# Recognition of a Clp Protease by a Series of Nanobody Variants

The target was a Clp protease from Pseudonocardiaceae, possibly a single domain of the protein. Its modelled binding site combined helical surfaces with the N-terminal loop and an extended segment rich in basic and aromatic residues.

Target sequence: MFEKFAPTTRQAVVRAVHEAEQQGAPEVTDEHLLLALVDDPNTAAGRLLAAHEVQRDAVTTAYQQARRLGGLSTSDAEALRELGIDVHDVVASIERSLGADALSRRPSRRRRFFKSHIPFSTAGKRLLEATLREAIELGDRRIGDEHLLLALLLGKGVAAELLERHGMTYRSVRASLRSAA

Starting nanobody (VHH, 124 residues): EVQLVESGGGVVQPGRSLRLSCAASGFSLSLYEMHWVRQAPGKGLEWIGNINFLGFIYYNPSLKSLVTISRDDSTNTLYLQMNSLRAEDTAIYYCARGPFFDSSEYVDVDELSWGKGTLVTVSS

The two are predicted to dock like this:
């Protein structure tokens, strides 16, 4: 009940959403969240990323290379995502004659409400969940950009590998953040 | 023990305003996508709107001019302000908790955790 995103961290997440929308991406991913941290060197996380020379082009290159090694071109992967999302256009409201029984008769239905937000990917959601867990584990009441960075380091994906290649480990970053407190 | 308890329903005259409350317990509502949904007698569910974990608010376009969603993180309470009530606004009003960190363009009603509802009757 008392955990909250810090204003700067909420703003970073909003920037990640905006980045994904500007790219025409179907989802907000961990790449977009990492880019949002990299792009603000005035935060604790951003300063550490800058000190380890983790810049925007290093991030985009690492993710682009991982997508290529995954066996599909960027354009093919994008087309498949867009097709899957478009094919799943959610029928508008439940018909009045279907009442509460419609919920029991239809096991799952997605409804598109007039929101401009694109969804978070599975990886993006897991990262935000891990960010909350880090704040709780550290006994912090505000969920900061430092917790997002620590969550990225705990992952087993592209971000963790990139950050480790740049000399960042979970233990070293956690130590750096705690000594500055 | 996630609980959602709606209140503030009752009988109200047409043209009046009404504010509904949803008291949440067992979780921090500021970390979830929270929804208001209503069901008129004999009708299906009608989505009213939501507020997501980033604080963005989205409304059903047909209801946008009549409703305002807000929340108070210090009391862990969600609100629905309804104005210029009409007879067709008679319904059971539910608050519902969506998925963790979901900023989705869509609602999956099977993933919602529902309150018990509060009846609003608009009648002269």

All structures and outcomes were computed, and none was tested by experiment. Residues are numbered sequentially along each chain, not by an antibody scheme. Each round altered the parent sequence, meaning the best design up to that point, and was judged against it.

## 1. F53Y

F53Y merited a look because it impaired predicted binding. It added a hydroxyl to an aromatic ring in CDR2. Neither the starting design nor the variant could be placed reliably on the target, so contacts could not explain the decline, and F53 stayed.

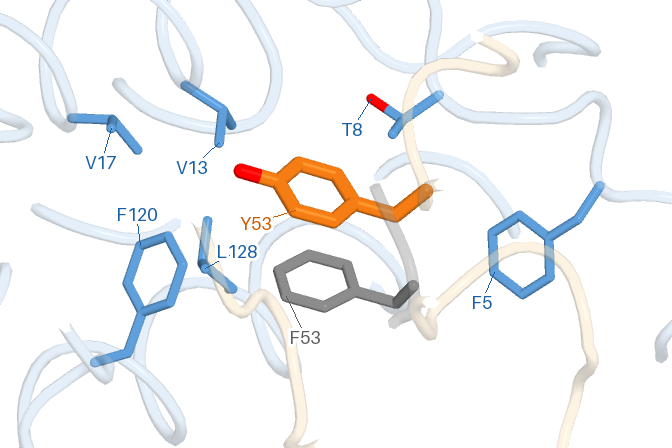
F53Y near target F5, V13, F120 and L128, with the old side chain gray, the new one orange and target residues blue. The close-ups each come from a single predicted structure, whose polar contacts are dashed; some don't hold up in repeat predictions, and the text doesn't count them.

## 2. N50G/V107A

What N50G/V107A did to modelled binding was weaken it. Both substitutions removed side-chain atoms, in CDR2 and CDR3 respectively. The binding geometry remained uncertain, and the pair was dropped with neither singled out as the cause.

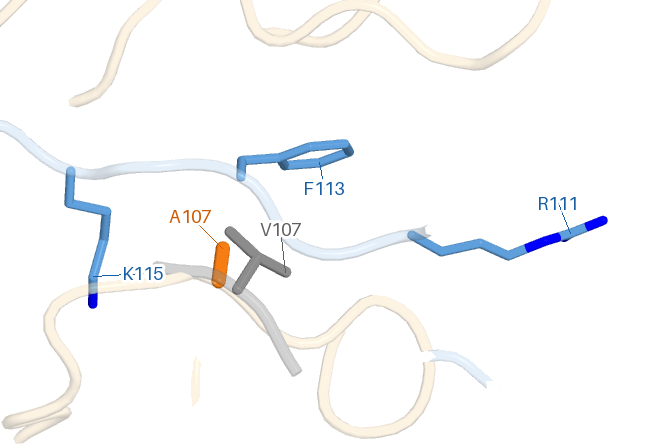
V107A with target R111, F113 and K115.

## 3. N52T/Y58Q

The binder bearing N52T/Y58Q underperformed the parent sequence in the predictions. CDR2 gained a branched threonine and traded a ring for a flexible amide, but no dependable structure showed which mattered. Neither was kept.

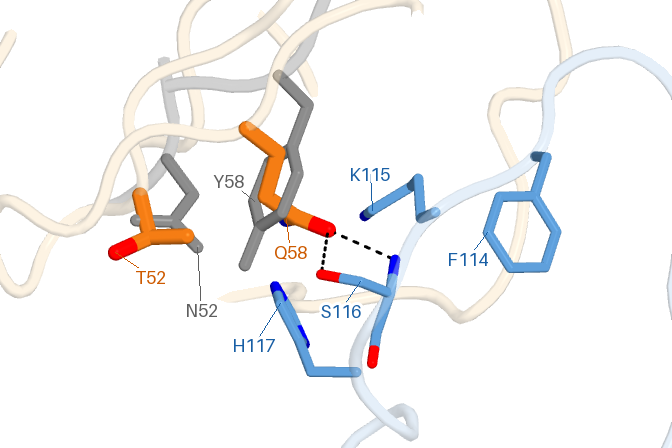
N52T/Y58Q with target F114, K115, S116 and H117.

## 4. L54K

The L54K variant was predicted to lose affinity and was set aside. A hydrophobic CDR2 side chain had become positively charged, with its partners on the target unresolved.

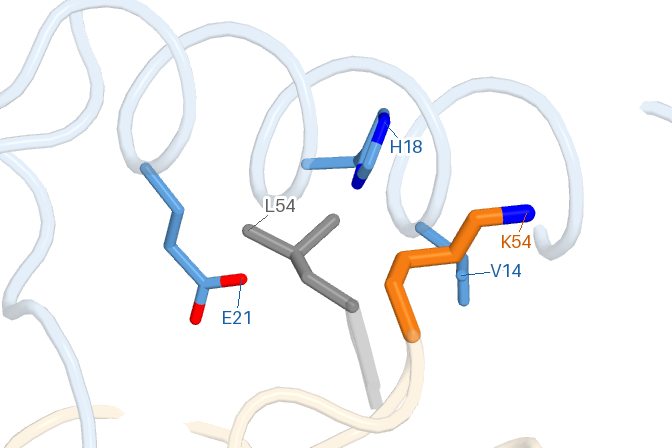
L54K near target V14, H18 and E21, with the old binder laid onto the new pose.

## 5. L54E

Here L54E lowered computed binding, so leucine remained. Since both charges fared poorly, the position probably preferred a nonpolar group, although there was still no reliable complex to inspect.

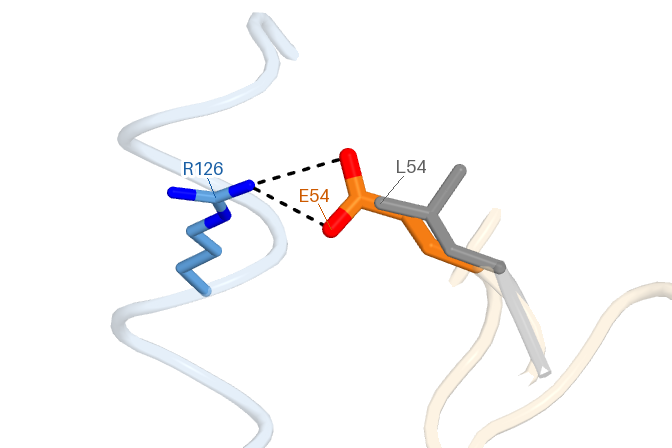
L54E near target R126, with the old binder superposed on the new pose.

## 6. S28N/S104D

S28N/S104D was worth noting because it hardly moved predicted binding. An amide in CDR1 and an extra acid in CDR3 left the nanobody's placement unsettled, and the parent sequence stood.

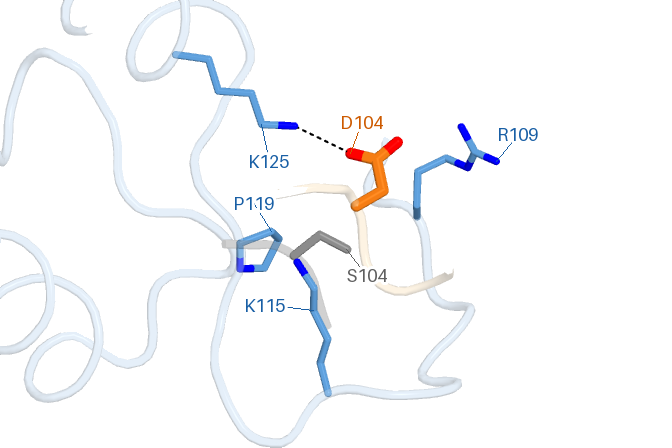
S104D with target R109, K115, P119 and K125.

## 7. S28L/S103E

The effect of S28L/S103E on modelled binding was to weaken it. Two serines gave way to larger residues, one nonpolar and one acidic. No trustworthy contacts accounted for the loss, and both substitutions were discarded.

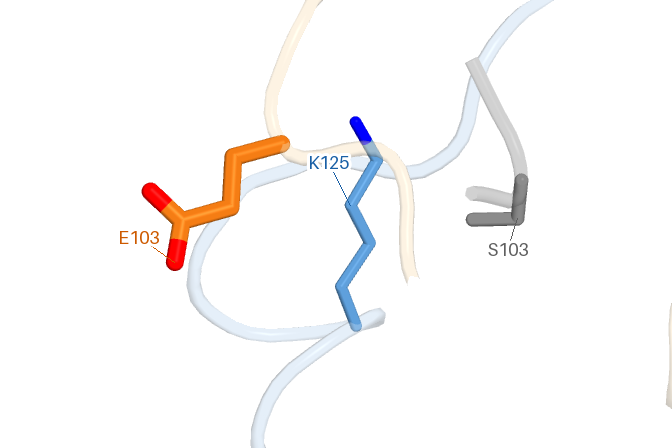
S103E near target K125, with the old binder laid onto the new pose.

## 8. S103N

The binder carrying S103N was predicted to perform much like the parent sequence, which was retained. This CDR3 position seemed to tolerate another neutral polar residue, though the pose stayed in doubt.

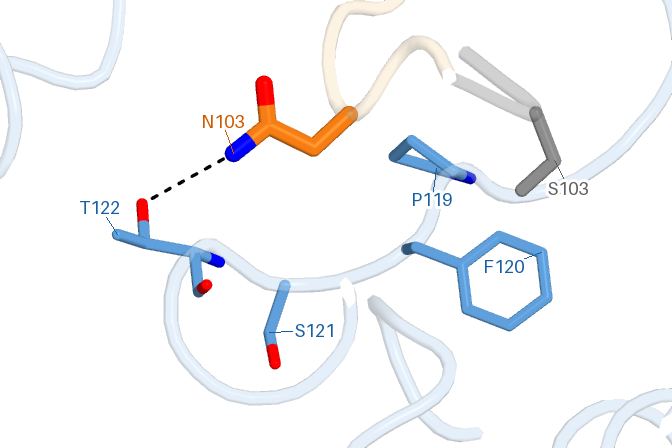
S103N near target P119, F120, S121 and T122, with the old binder superposed on the new pose.

## 9. E105K

The E105K variant was expected to lose affinity and was not kept. Reversing a CDR3 charge might have disfavored an approach to the target's basic segment, but the models were too uncertain to show this.

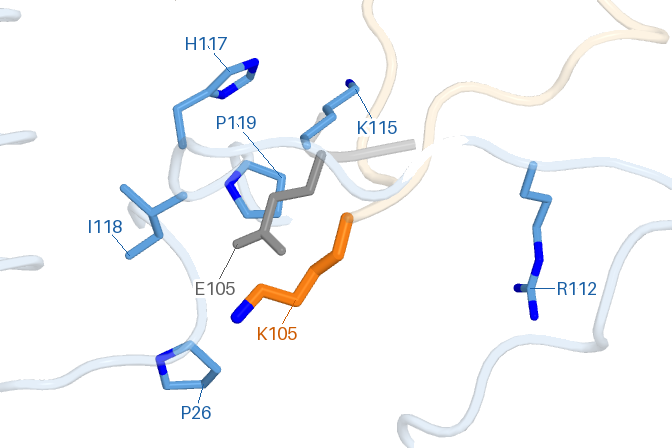
E105K with target residues including R112, K115 and H117.

## 10. F101I

Here F101I raised predicted binding, and the nanobody took up a well-defined pose. In CDR3, I101 rested against target F120 and L128, nonpolar partners suited to its branched hydrocarbon side chain. The former phenylalanine had no reliable contacts for comparison, leaving the source of the advantage unclear. This variant became the parent sequence.

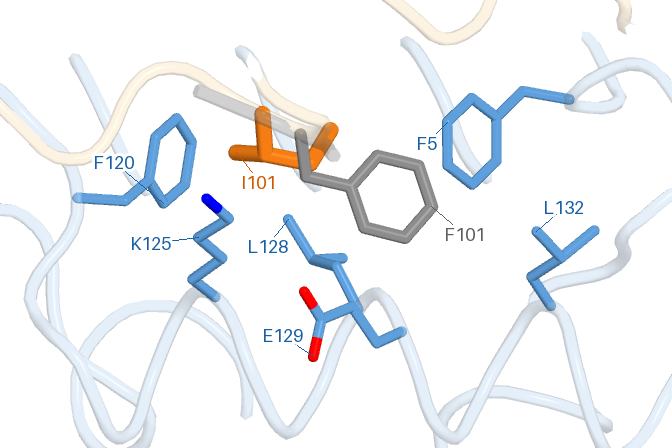
F101I with target residues including F5, F120, L128 and L132.

## 11. Y58N/Y59R

Y58N/Y59R deserved attention because it improved computed binding. In CDR2, Y58 had lain against target S116 and H117. The smaller N58 instead met target F114 and K115 and hydrogen-bonded to the backbone of S116. Neither tyrosine nor arginine at binder position 59 held a steady target contact.

CDR3 also gained hydrogen bonds, from the backbones of D102, S103 and V107 to target K125, K115 and the R111 backbone, respectively. A compact polar residue at 58 may have fitted the target loop better, although the two substitutions were not separated. Both were carried forward.

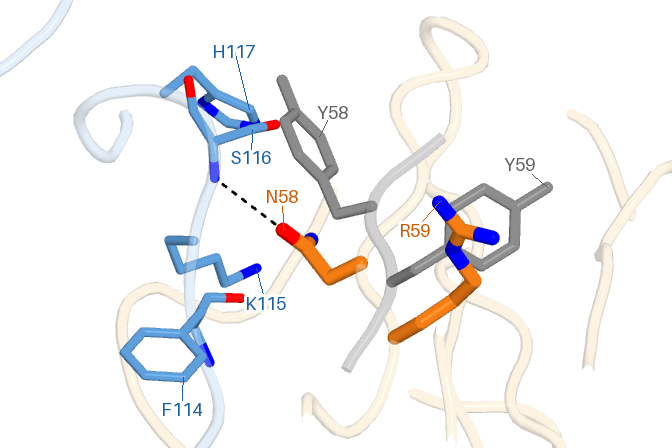
Y58N/Y59R with target F114, K115, S116 and H117.

## 12. F100R/I101F

What F100R/I101F did to predicted binding was strengthen it. Binder F100 had leaned on target L128, E129 and L132, whereas R100 formed a salt bridge with E129 and still touched L132. At binder position 101, the restored phenylalanine kept target L128, gave up F120 and reached F5, E129 and L132.

Elsewhere, binder W47 met target F114, binder F56 met target S116, and binder N58 bonded to the F114 backbone. The nanobody lost the hydrogen bonds of D102 and V107, along with the contact of its Y106 with target R112.

Arginine plausibly suited the acidic spot on this helix while the neighboring ring covered its nonpolar surface. Because isoleucine had outranked phenylalanine earlier, the return to F101 could not be assumed helpful alone. The pair entered the parent sequence.

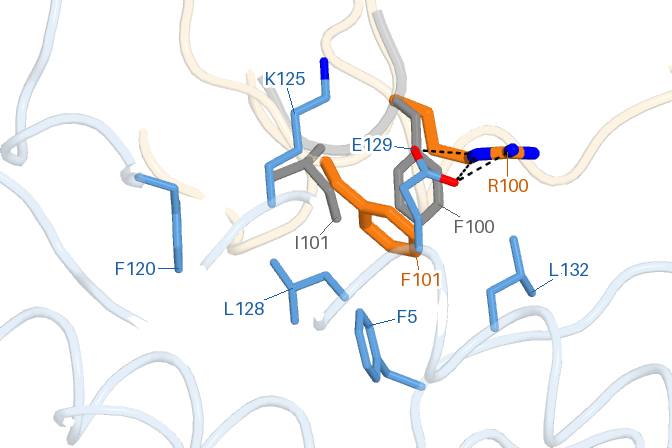
F100R/I101F with target residues including F5, L128, E129 and L132.

## 13. N58S

The binder bearing N58S outperformed the parent sequence in the predictions. By this stage N58 hydrogen-bonded to the backbones of target F114, K115 and S116. Serine kept the F114 and S116 bonds, still lay against K115, and added a bond to the S116 side chain.

Nearby, the backbone of binder I57 also bonded to target S116, binder F56 moved from S116 to target V17, and binder H35 met target F113. The shorter side chain may have let CDR2 settle more closely against the loop. S58 was adopted.

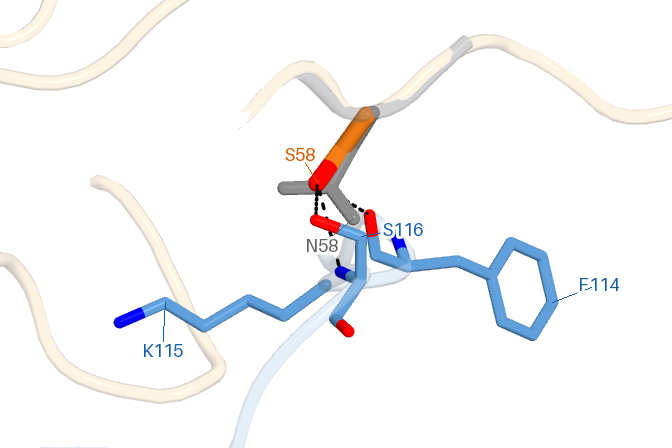
N58S near target F114, K115 and S116, with the old binder laid onto the new pose.

## 14. L31F/P99L

The L31F/P99L variant was predicted to lose a great deal of affinity. In CDR1, L31 had contacted target F5 and L132, and the larger F31 additionally reached target E3, K4 and I143. In CDR3, P99 had grazed target K125, while L99 found no lasting partner.

The pose shifted, and the losses included binder H35 against target F113 and the bond from binder S103 to target K115. Extra bulk or the removal of proline's backbone constraint might have unseated the nanobody. Neither substitution was kept.

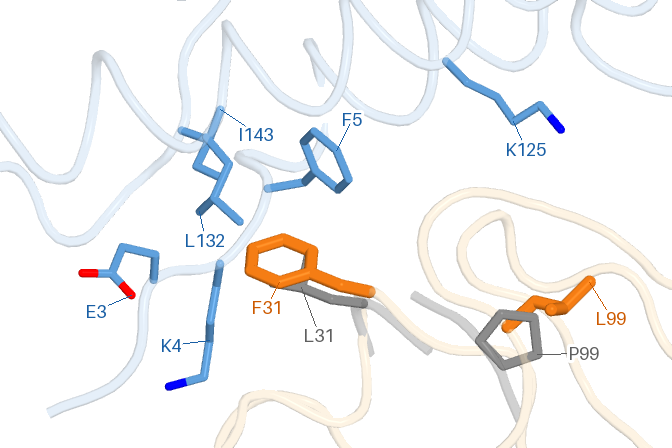
L31F/P99L with target E3, K4, F5, K125, L132 and I143.

## 15. F27I

Here F27I kept modelled binding roughly steady. In CDR1, F27 had only brushed target F2, and I27 lightly touched target M1 and F2, suggesting a peripheral position. Binder S28 lost its hydrogen bond to the target E3 backbone at little apparent cost. The parent sequence was unchanged.

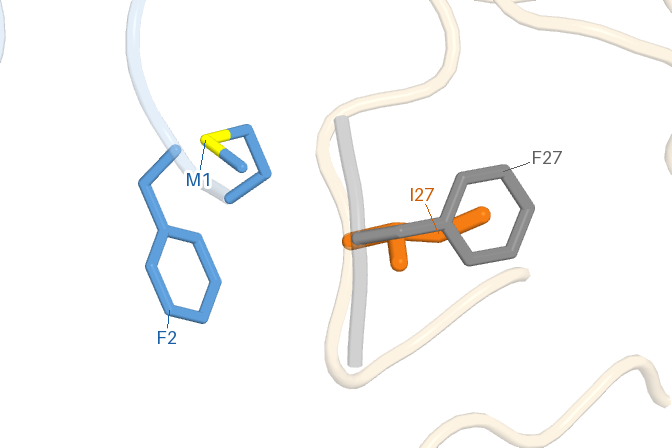
F27I with target M1 and F2.

## 16. L54W

L54W merited a look because it severely impaired predicted binding. Binder L54 had nestled among target V13, V14 and F120, but the tryptophan variant could not be placed reliably. Together with the earlier lysine and glutamate variants, this suggested a need for both nonpolar character and moderate size. Leucine stayed.

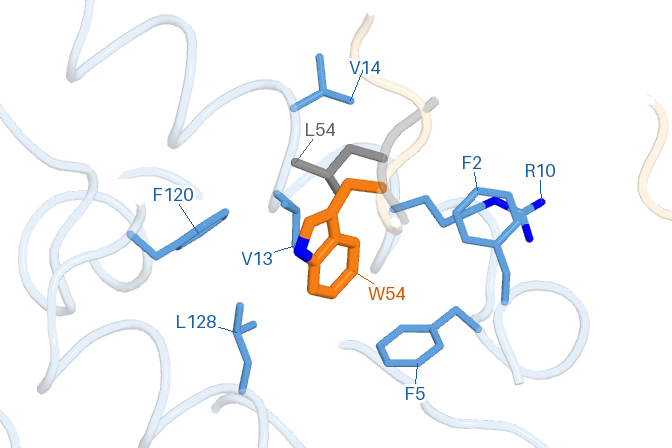
L54W with target residues including V13, V14 and F120.

## 17. F56L/P99W

The effect of F56L/P99W on computed binding was to weaken it greatly. Binder F56 had covered target V14, V17 and H117, and binder P99 had skimmed target K125. The variant had no dependable pose and was rejected. Both rounds that replaced P99 fared badly, consistent with a role in shaping CDR3, but each included another substitution that could have been responsible.

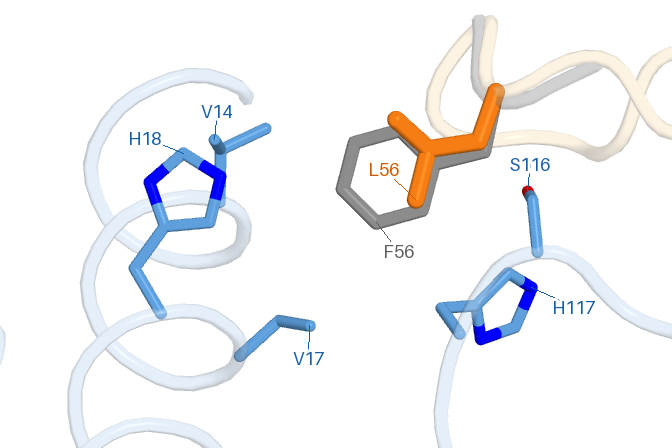
F56L near target V14, V17 and H117, with the variant laid onto the earlier design's pose.

## The best design and what the predictions favored

The design from round 13 ranked highest, far above the start, and its interface was predicted with confidence. Its net substitutions were Y58S/Y59R/F100R.

Final sequence: EVQLVESGGGVVQPGRSLRLSCAASGFSLSLYEMHWVRQAPGKGLEWIGNINFLGFISRNPSLKSLVTISRDDSTNTLYLQMNSLRAEDTAIYYCARGPRFDSSEYVDVDELSWGKGTLVTVSS

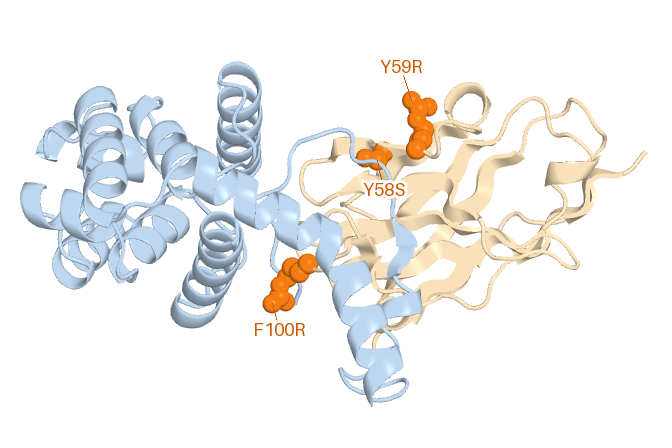
The final complex, with the target pale blue, the binder pale orange and side chains differing from the start as orange spheres.

The predictions favored a hydrophobic center, with binder L31, F53, L54, F56 and F101 covering target F5, V13, V14, V17, F120, L128 and L132. Beside it, a small hydrogen-bonding residue at binder position 58, preferably serine, suited the target loop from F114 to S116. Binder H35, W47 and V107 gathered around target F113, and V107 again paired with the backbone of target R111.

Complementary charges completed the modelled interface. Binder R100 paired with target E129, while binder D73, D102, E105 and D110 formed salt bridges with target R10, K115, R112 and R109, respectively.

In the binder, the predictions disfavored charge or great bulk at 54, tyrosine at 53 and lysine at 105, and less conclusively the replacement of P99. They favored side chains that fitted the existing pose over larger ones that reached more of the target while disturbing contacts elsewhere.